Substitutions in a minibinder against Legionella secretion system protein D

This site poses a problem of mixed chemistry: aromatic and aliphatic side chains on strands and a helix lie among glutamates, lysines and arginines, so a binder has to cover nonpolar surface while accommodating charges of both signs. The target is Legionella secretion system protein D from Flavobacteriales, possibly one domain of it, and the binder is an 85-residue helical miniprotein. All structures and binding outcomes here come from computational prediction, not measurement.

Target sequence: MKYNMETQINDEFRDLKDELKKLNIEVLKIEKIGNGNMDFHEVFYKSPRFEEVKSVYVHLEKIDELIERFKEAYQ

Starting binder: QKELKDMSKKEKKEFWSNLYKFVQTEPEKVKEKVEKAIEAIKKATPLQRFAIYQQLTKVELILEKNAKSEIEKEILKELDSALSQ

Folding the sequences together gives this model.
Amino acid sequence: MKYNMETQINDEFRDLKDELKKLNIEVLKIEKIGNGNMDFHEVFYKSPRFEEVKSVYVHLEKIDELIERFKEAYQ
Amino acid sequence: QKELKDMSKKEKKEFWSNLYKFVQTEPEKVKEKVEKAIEAIKKATPLQRFAIYQQLTKVELILEKNAKSEIEKEILKELDSALSQ
């Protein structure tokens, strides 16, 4: 269902957005990349340490690990 | 990474298809590159380590649902261990 998938994606990325904001990192957009065999997302963000916009790739299932990697790099 | 983020959707699809093909056709080279990157993490600054994690993640994203050979499965085990720390 479109509503349920969009709501689920927003909920799962909410923690990422909130935690990155505590690190002064702004999530600018999130794009789905790939298809059934390579189903993942590209997260575009602005970090205070770089002038250009950056991106990372992540499975929905691995968002918590991504948050920890940002904390390790920026705290 | 900067180049990839600036690609069109078609160009990104081609990039991922080509990386998938490389992982499947040259798995011994992929394993060597993965192991060298894992060793590099030990000497990296926090930001360098983050960048290395991003490179390793690209290989993991491919292998997680597509590893078939024993060497591909071995690479995935090494990635899961390194990336979950």

The starting binder meets the target mainly through helices 1 and 3. Each variant is made from and compared with the baseline, the best design so far, and its substitutions carry forward only if it becomes the new baseline. Substitutions are always in the binder, and target residues are labelled as such.

1. Q54N and E60R alter helix 3, where Q54 rests against target V56 and E60 forms a salt bridge with target K62. In a word, predicted binding is better, and this becomes the baseline. N54 keeps the valine contact, while R60 pairs with target E65 despite the like charge of target K62 nearby. Either the shorter amide or the new pairing could account for the gain.

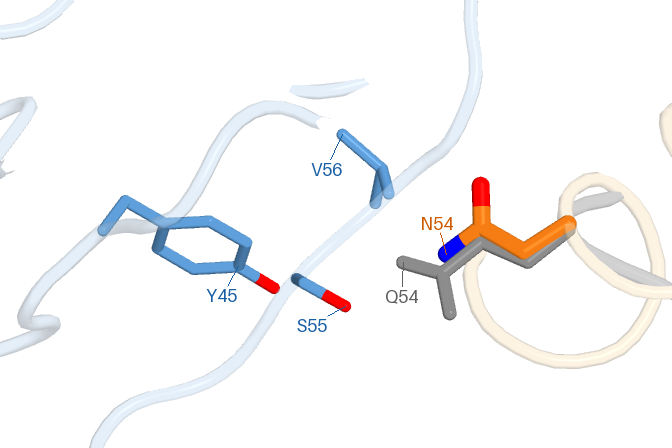
Q54N beside target Y45, S55 and V56, with the old side chain gray, the new one orange and target residues blue. Throughout, dashed lines are the polar contacts of just the one model drawn; the discussion ignores those that don't recur across predictions.

2. R60K comes with L83W and S84D in helix 4. R60 pairs with target E65, the L83 backbone hydrogen-bonds to target R69, and S84 grazes both. The predicted effect is to reduce binding. K60 keeps the salt bridge, W83 keeps the hydrogen bond and adds packing against target R69, and D84 has no lasting contact. These contacts do not explain the loss.

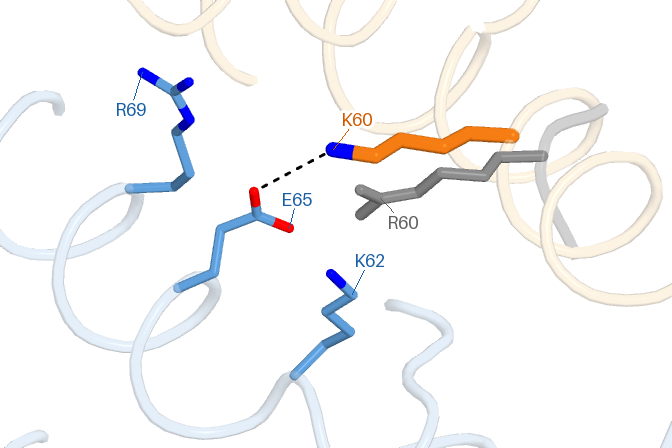
R60K with target K62, E65 and R69.

3. Y20F removes a hydroxyl from a helix 1 residue with no stable target contact. For predicted binding, this is very harmful. The binder can no longer be placed reliably on the target, a result the baseline's contacts leave unexplained.

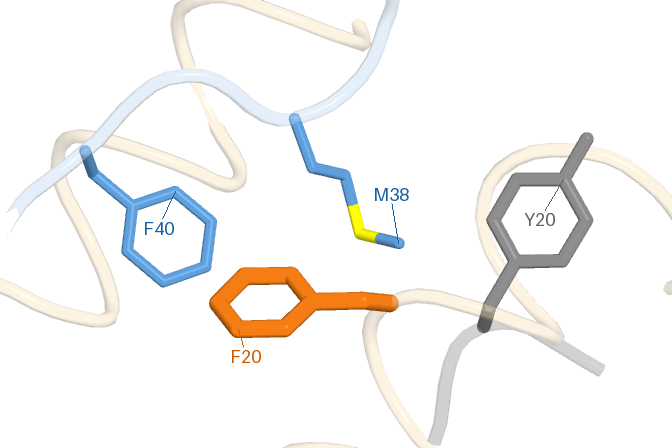
Y20F, laid onto the earlier design's pose, near target M38 and F40.

4. Y20F is paired with L61I in helix 3. Y20 has no steady partner, whereas L61 lies against target F40 and H59. Set against the baseline, modelled binding is far inferior. F20 remains unengaged, I61 meets target F40 and Y57, and the binder shifts: T57 gains target Y57, while L4 and K5 lose target Y57 and V53, respectively. Since Y20F alone is damaging in this baseline, L61I need not be responsible.

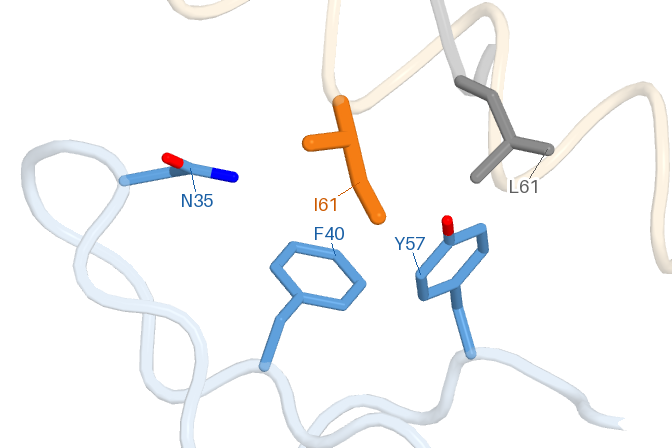
L61I with target N35, F40 and Y57, the old binder laid onto the new pose.

5. L4M, K5R and K65R are conservative loop substitutions. L4 touches target Y57, K5 lies along target V53 and K54 and hydrogen-bonds to the valine's backbone, and K65 skims target N37. Predicted affinity holds, and the baseline stays. M4 and R5 keep the tyrosine and valine contacts, R5 also reaches target E52 while sitting near the positive target K54, and R65 remains marginal. Similar side chains apparently do similar work here.

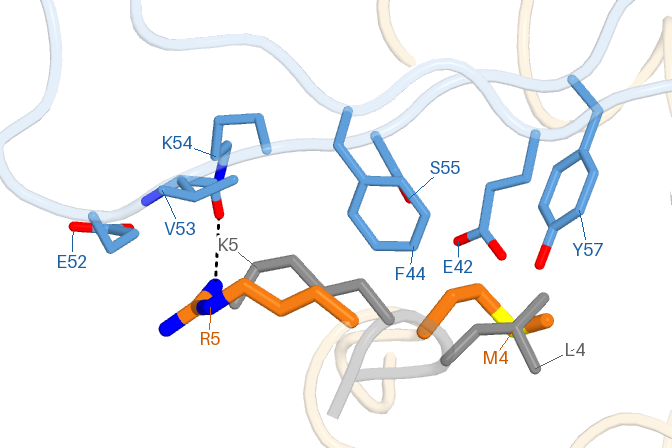
K5R and L4M with target E52, V53, K54 and Y57 among the residues drawn.

6. K10E in helix 1 joins L61I and L83F. K10 has no regular target contact, L61 rests on target F40 and H59, and L83 bonds through its backbone to target R69. The one-word verdict on predicted binding is better, and all three carry forward. E10 stays unengaged, I61 contacts target F40, and F83 keeps its bond while adding packing against target E65. Elsewhere, L47 reaches target A73, T57 meets target Y57, and N54 hydrogen-bonds to the target S55 backbone. Helix 3 may be seated better, though no single substitution can be credited.

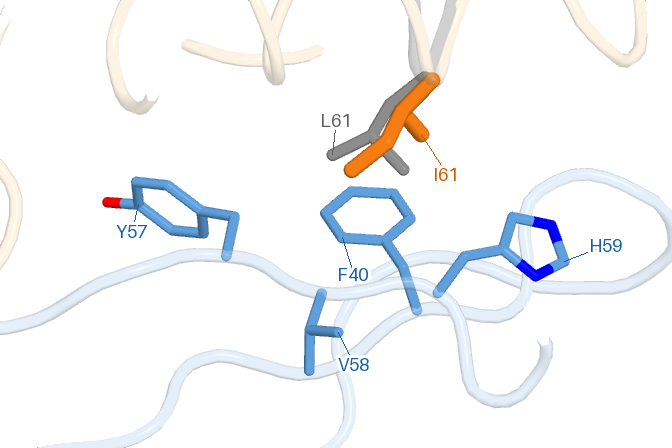
L61I with target F40, Y57, V58 and H59.

7. N54Y replaces a small amide that touches target V56 and hydrogen-bonds to the backbone of target S55 and Y57. What this does to computed binding is reduce it sharply. No dependable bound arrangement emerges. A tyrosine ring is probably too bulky for a position so close to the target strand.

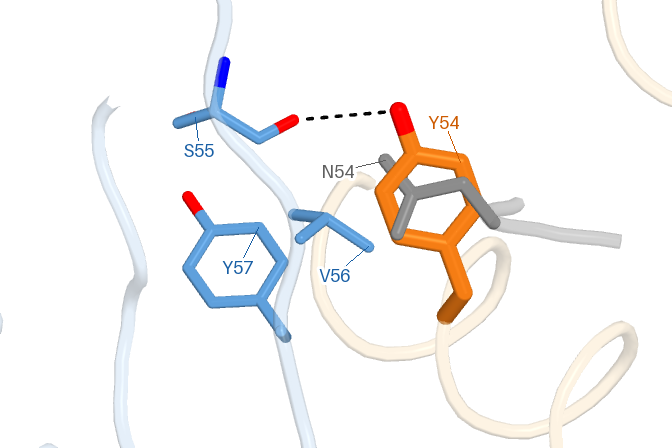
N54Y with target S55, V56 and Y57.

8. W16F shrinks a helix 1 aromatic that lies against target I33, F40 and Y57. For predicted binding, the substitution is beneficial, and it enters the baseline. F16 keeps target F40 and Y57. K9 gains a hydrogen bond to the target K32 backbone and I61 reaches target V58, although N54 loses its backbone bonds. The smaller ring plausibly preserves aromatic packing while letting its neighbours settle more favorably.

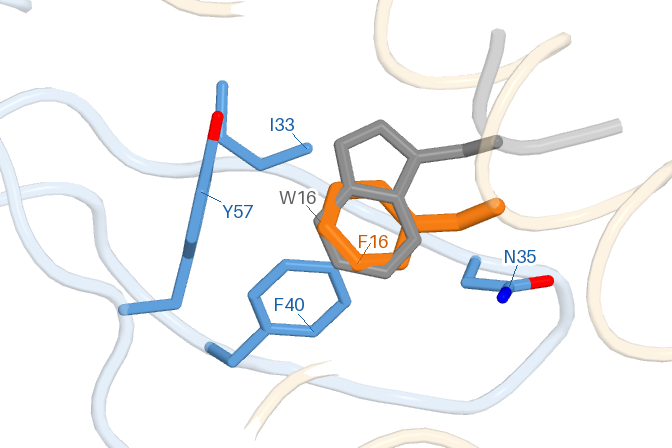
W16F with target I33, N35, F40 and Y57.

9. F16L comes with R49N and E64Y in helix 3. F16 contacts target F40 and Y57, R49 pairs with target E72, and E64 pairs with target K62 while lying by target H59 and E61. Compared with the baseline, predicted binding proves far inferior. L16 retains only target Y57, N49 disengages, and Y64 lies against target H59 and E61, hydrogen-bonding to the latter. Lost salt bridges and reduced aromatic packing may both contribute.

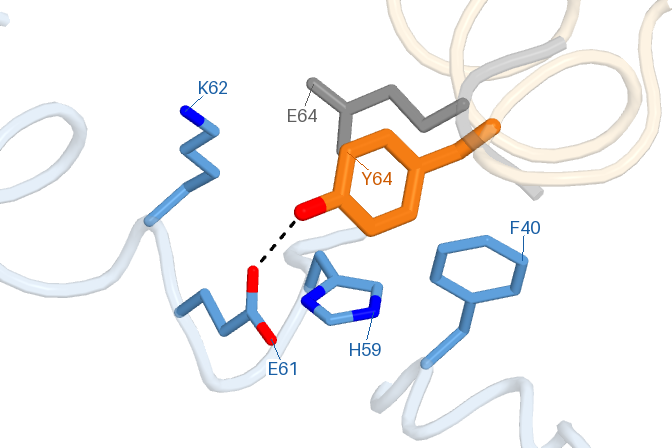
E64Y with target F40, H59, E61 and K62.

10. K12Y and K65Y replace two lysines. K12, in helix 1, bridges to target E31 and E42 and touches target I33, while K65 now pairs with target E61. As a result of the pair, expected affinity falls steeply. Y12 has no stable partner, and L4, K5 and K9 lose contacts, though Y65 finds target N37, M38 and H59. Losing the charge that holds helix 1 against the glutamates is a plausible cause, but is not tested alone.

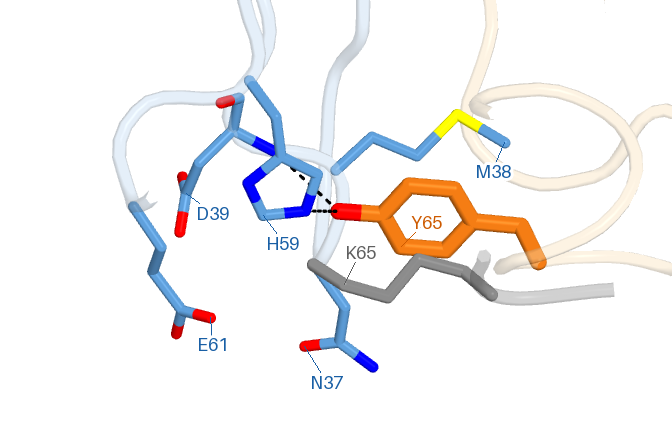
K65Y with target N37, M38, D39, H59 and E61.

11. F22L changes a helix 1 residue that makes no sustained contact with the target. Summed up in a word, the prediction is neutral, so F22 stays. L22 is likewise off the interface, which probably explains the indifference, and K9 picks up target I33 without evident benefit.

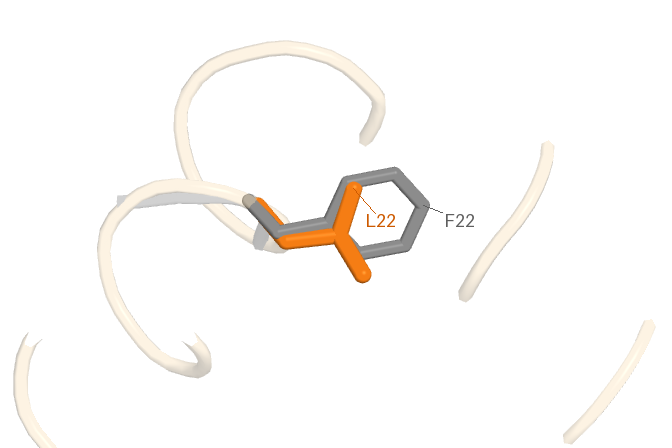
F22L, with no target residue close enough to draw.

12. K58Y and I62V in helix 3 accompany N66D in the following loop. K58 rests on target Y57, while I62 and N66 only brush target M38. The variant does essentially nothing to modelled binding and is not kept. Y58 moves onto target M38 and F40, and V62 and D66 have no steady partners. Gains elsewhere, such as K13 and F16 against target I33, may offset losses at K5, K9 and I61.

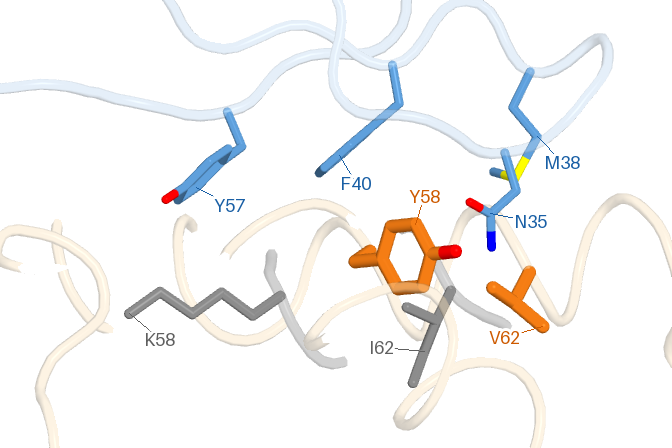
K58Y and I62V with target N35, M38, F40 and Y57.

13. Y20F is made in the current baseline, where Y20 still lacks a stable target contact. For predicted binding it is inconsequential, and Y20 remains. F20 now touches target M38, and K65 reaches target H59. The contrast with variant 3 suggests that tolerance depends on the substitutions adopted since: K10E, L61I, L83F and W16F.

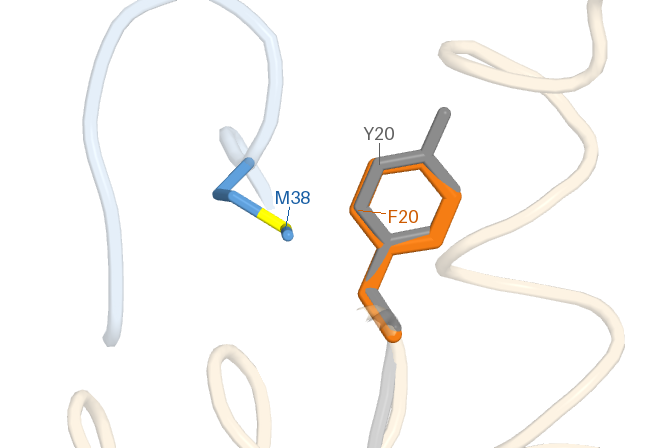
Y20F with target M38.

14. K65Q removes the loop charge that pairs with target E61. Computed binding is about indistinguishable from that of the baseline, which stands. Q65 lies against target N37 and M38 and hydrogen-bonds to the backbone of target M38 and D39. The salt bridge seems replaceable, which points toward K12Y in variant 10 without proving it.

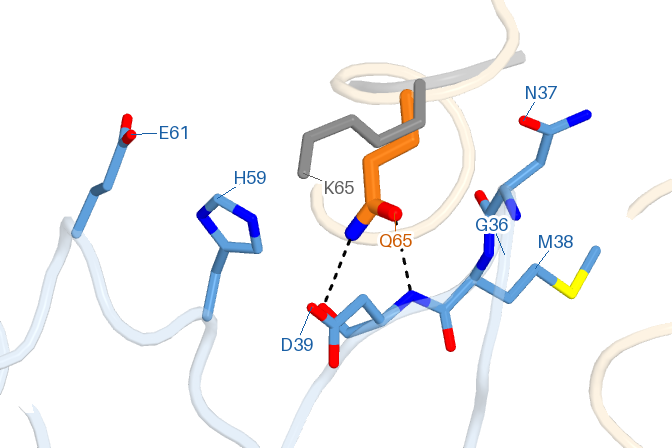
K65Q with target G36, N37, M38, D39, H59 and E61.

15. F16V and N54Q change the ring that contacts target F40 and Y57 and the amide beside target V56. Predicted affinity decreases greatly, and the complex has no trustworthy geometry. Valine may be too small to cover the aromatic patch. Glutamine is compatible with a bound pose in the starting design, but its extra length could still contribute.

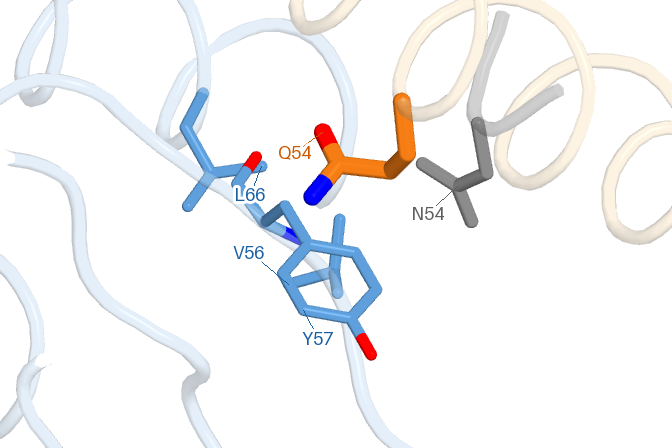
N54Q, laid onto the earlier design's pose, with target V56, Y57 and L66.

16. T57L enlarges a helix 3 residue that sits against target Y57. In a word, predicted binding is worse. L57 makes only glancing contact with target V56 and Y57. The compact, beta-branched threonine seems to fit this spot better than a longer, more hydrophobic side chain.

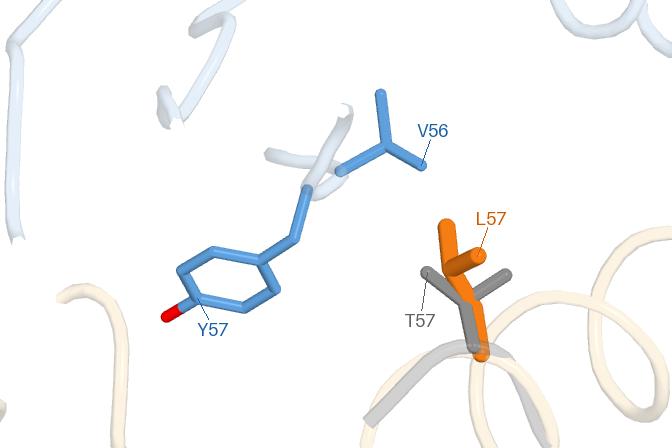
T57L with target V56 and Y57.

17. Y20F is combined with E32K in helix 2 and L47F in helix 3. Only L47 has steady contacts, with target R49, F50, A73 and Y74. The effect on expected binding is essentially nil, and none is retained. F47 keeps all but target A73, F20 meets target M38, and binder K32 stays off the interface. Position 47 appears to accept either hydrophobic side chain.

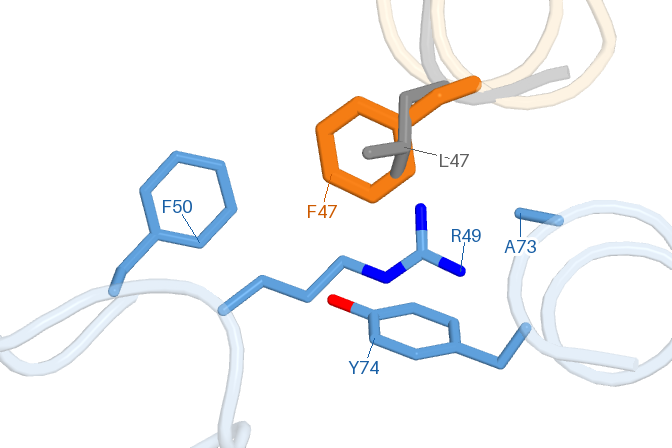
L47F with target R49, F50, A73 and Y74.

18. F50I replaces the helix 3 ring that lies across target R69, F70, A73 and Y74. For modelled binding this is of little consequence, and the baseline is unchanged. I50 reaches the same residues, and Y53 and N54 gain hydrogen bonds while K5 and I61 lose some packing. Nonpolar bulk probably matters more here than aromaticity.

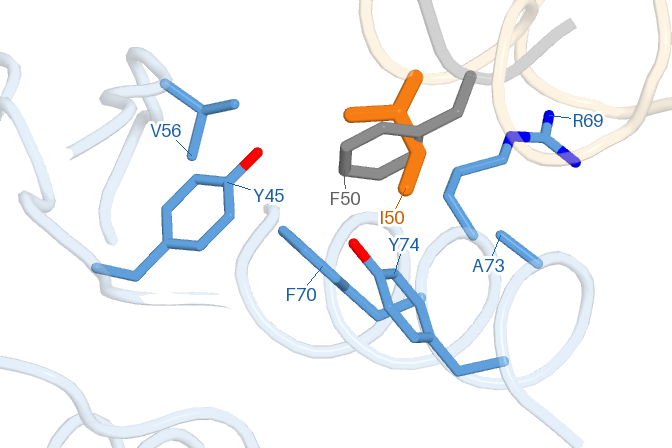
F50I with target Y45, V56, R69, F70, A73 and Y74.

19. R60Y replaces the arginine that pairs with target E65 beside target K62. Set against the baseline, predicted binding is inferior. Y60 rests on target H59 and K62, and D80 gains a salt bridge to that lysine, but L47 and binder F50 lose target Y74. The new contacts apparently fail to make up for the lost pairing and packing.

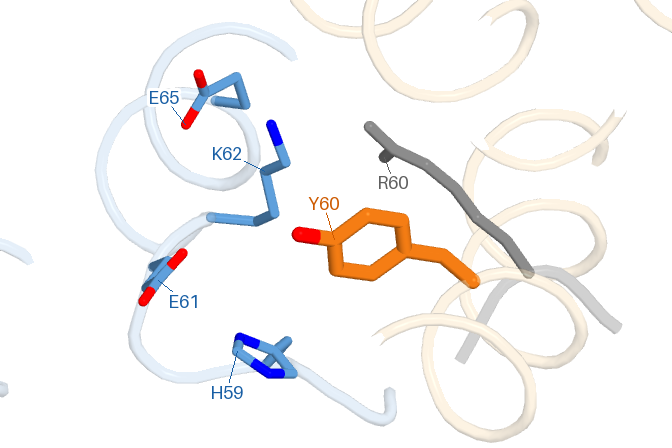
R60Y with target H59, E61, K62 and E65.

The best design overall is variant 8, carrying K10E, W16F, Q54N, E60R, L61I and L83F. It is predicted to bind far better than the starting binder, and its interface is modelled with confidence.

Final binder: QKELKDMSKEEKKEFFSNLYKFVQTEPEKVKEKVEKAIEAIKKATPLQRFAIYNQLTKVRIILEKNAKSEIEKEILKELDSAFSQ

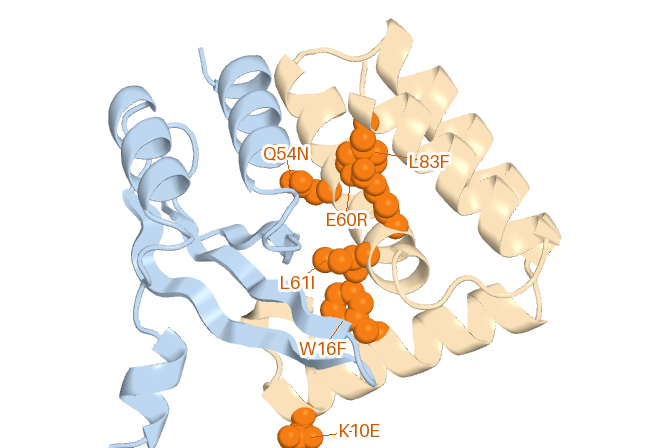
The final complex, with the target pale blue, the binder pale orange and side chains that differ from the start as orange spheres.

The predictions favor a binder that covers two nonpolar patches. Target F40 and Y57 take F16 and I61, with a compact T57 alongside. Phenylalanine at 16 is the only improvement shown in isolation, and variants with leucine or valine there fare much worse, though with other substitutions present. The patch around target A73 and Y74 takes hydrophobic residues at binder positions 47 and 50, with some latitude in shape. Between the patches, a small amide at 54 suits the target strand.

Around this core, the favored design pairs K12 with target E31 and E42, R49 with target E72, R60 with target E65, and E64 with target K62, while F83 also lies against target E65. Glutamine at 65 and leucine at 22 are tolerated, whereas phenylalanine at 20 depends on the surrounding sequence. The predictions argue against extra bulk at 54 or 57 and against trading the charge at 60 for tyrosine. On the weaker evidence of combined substitutions, they also argue against giving up the ring at 16 or the charges at 12, 49 and 64.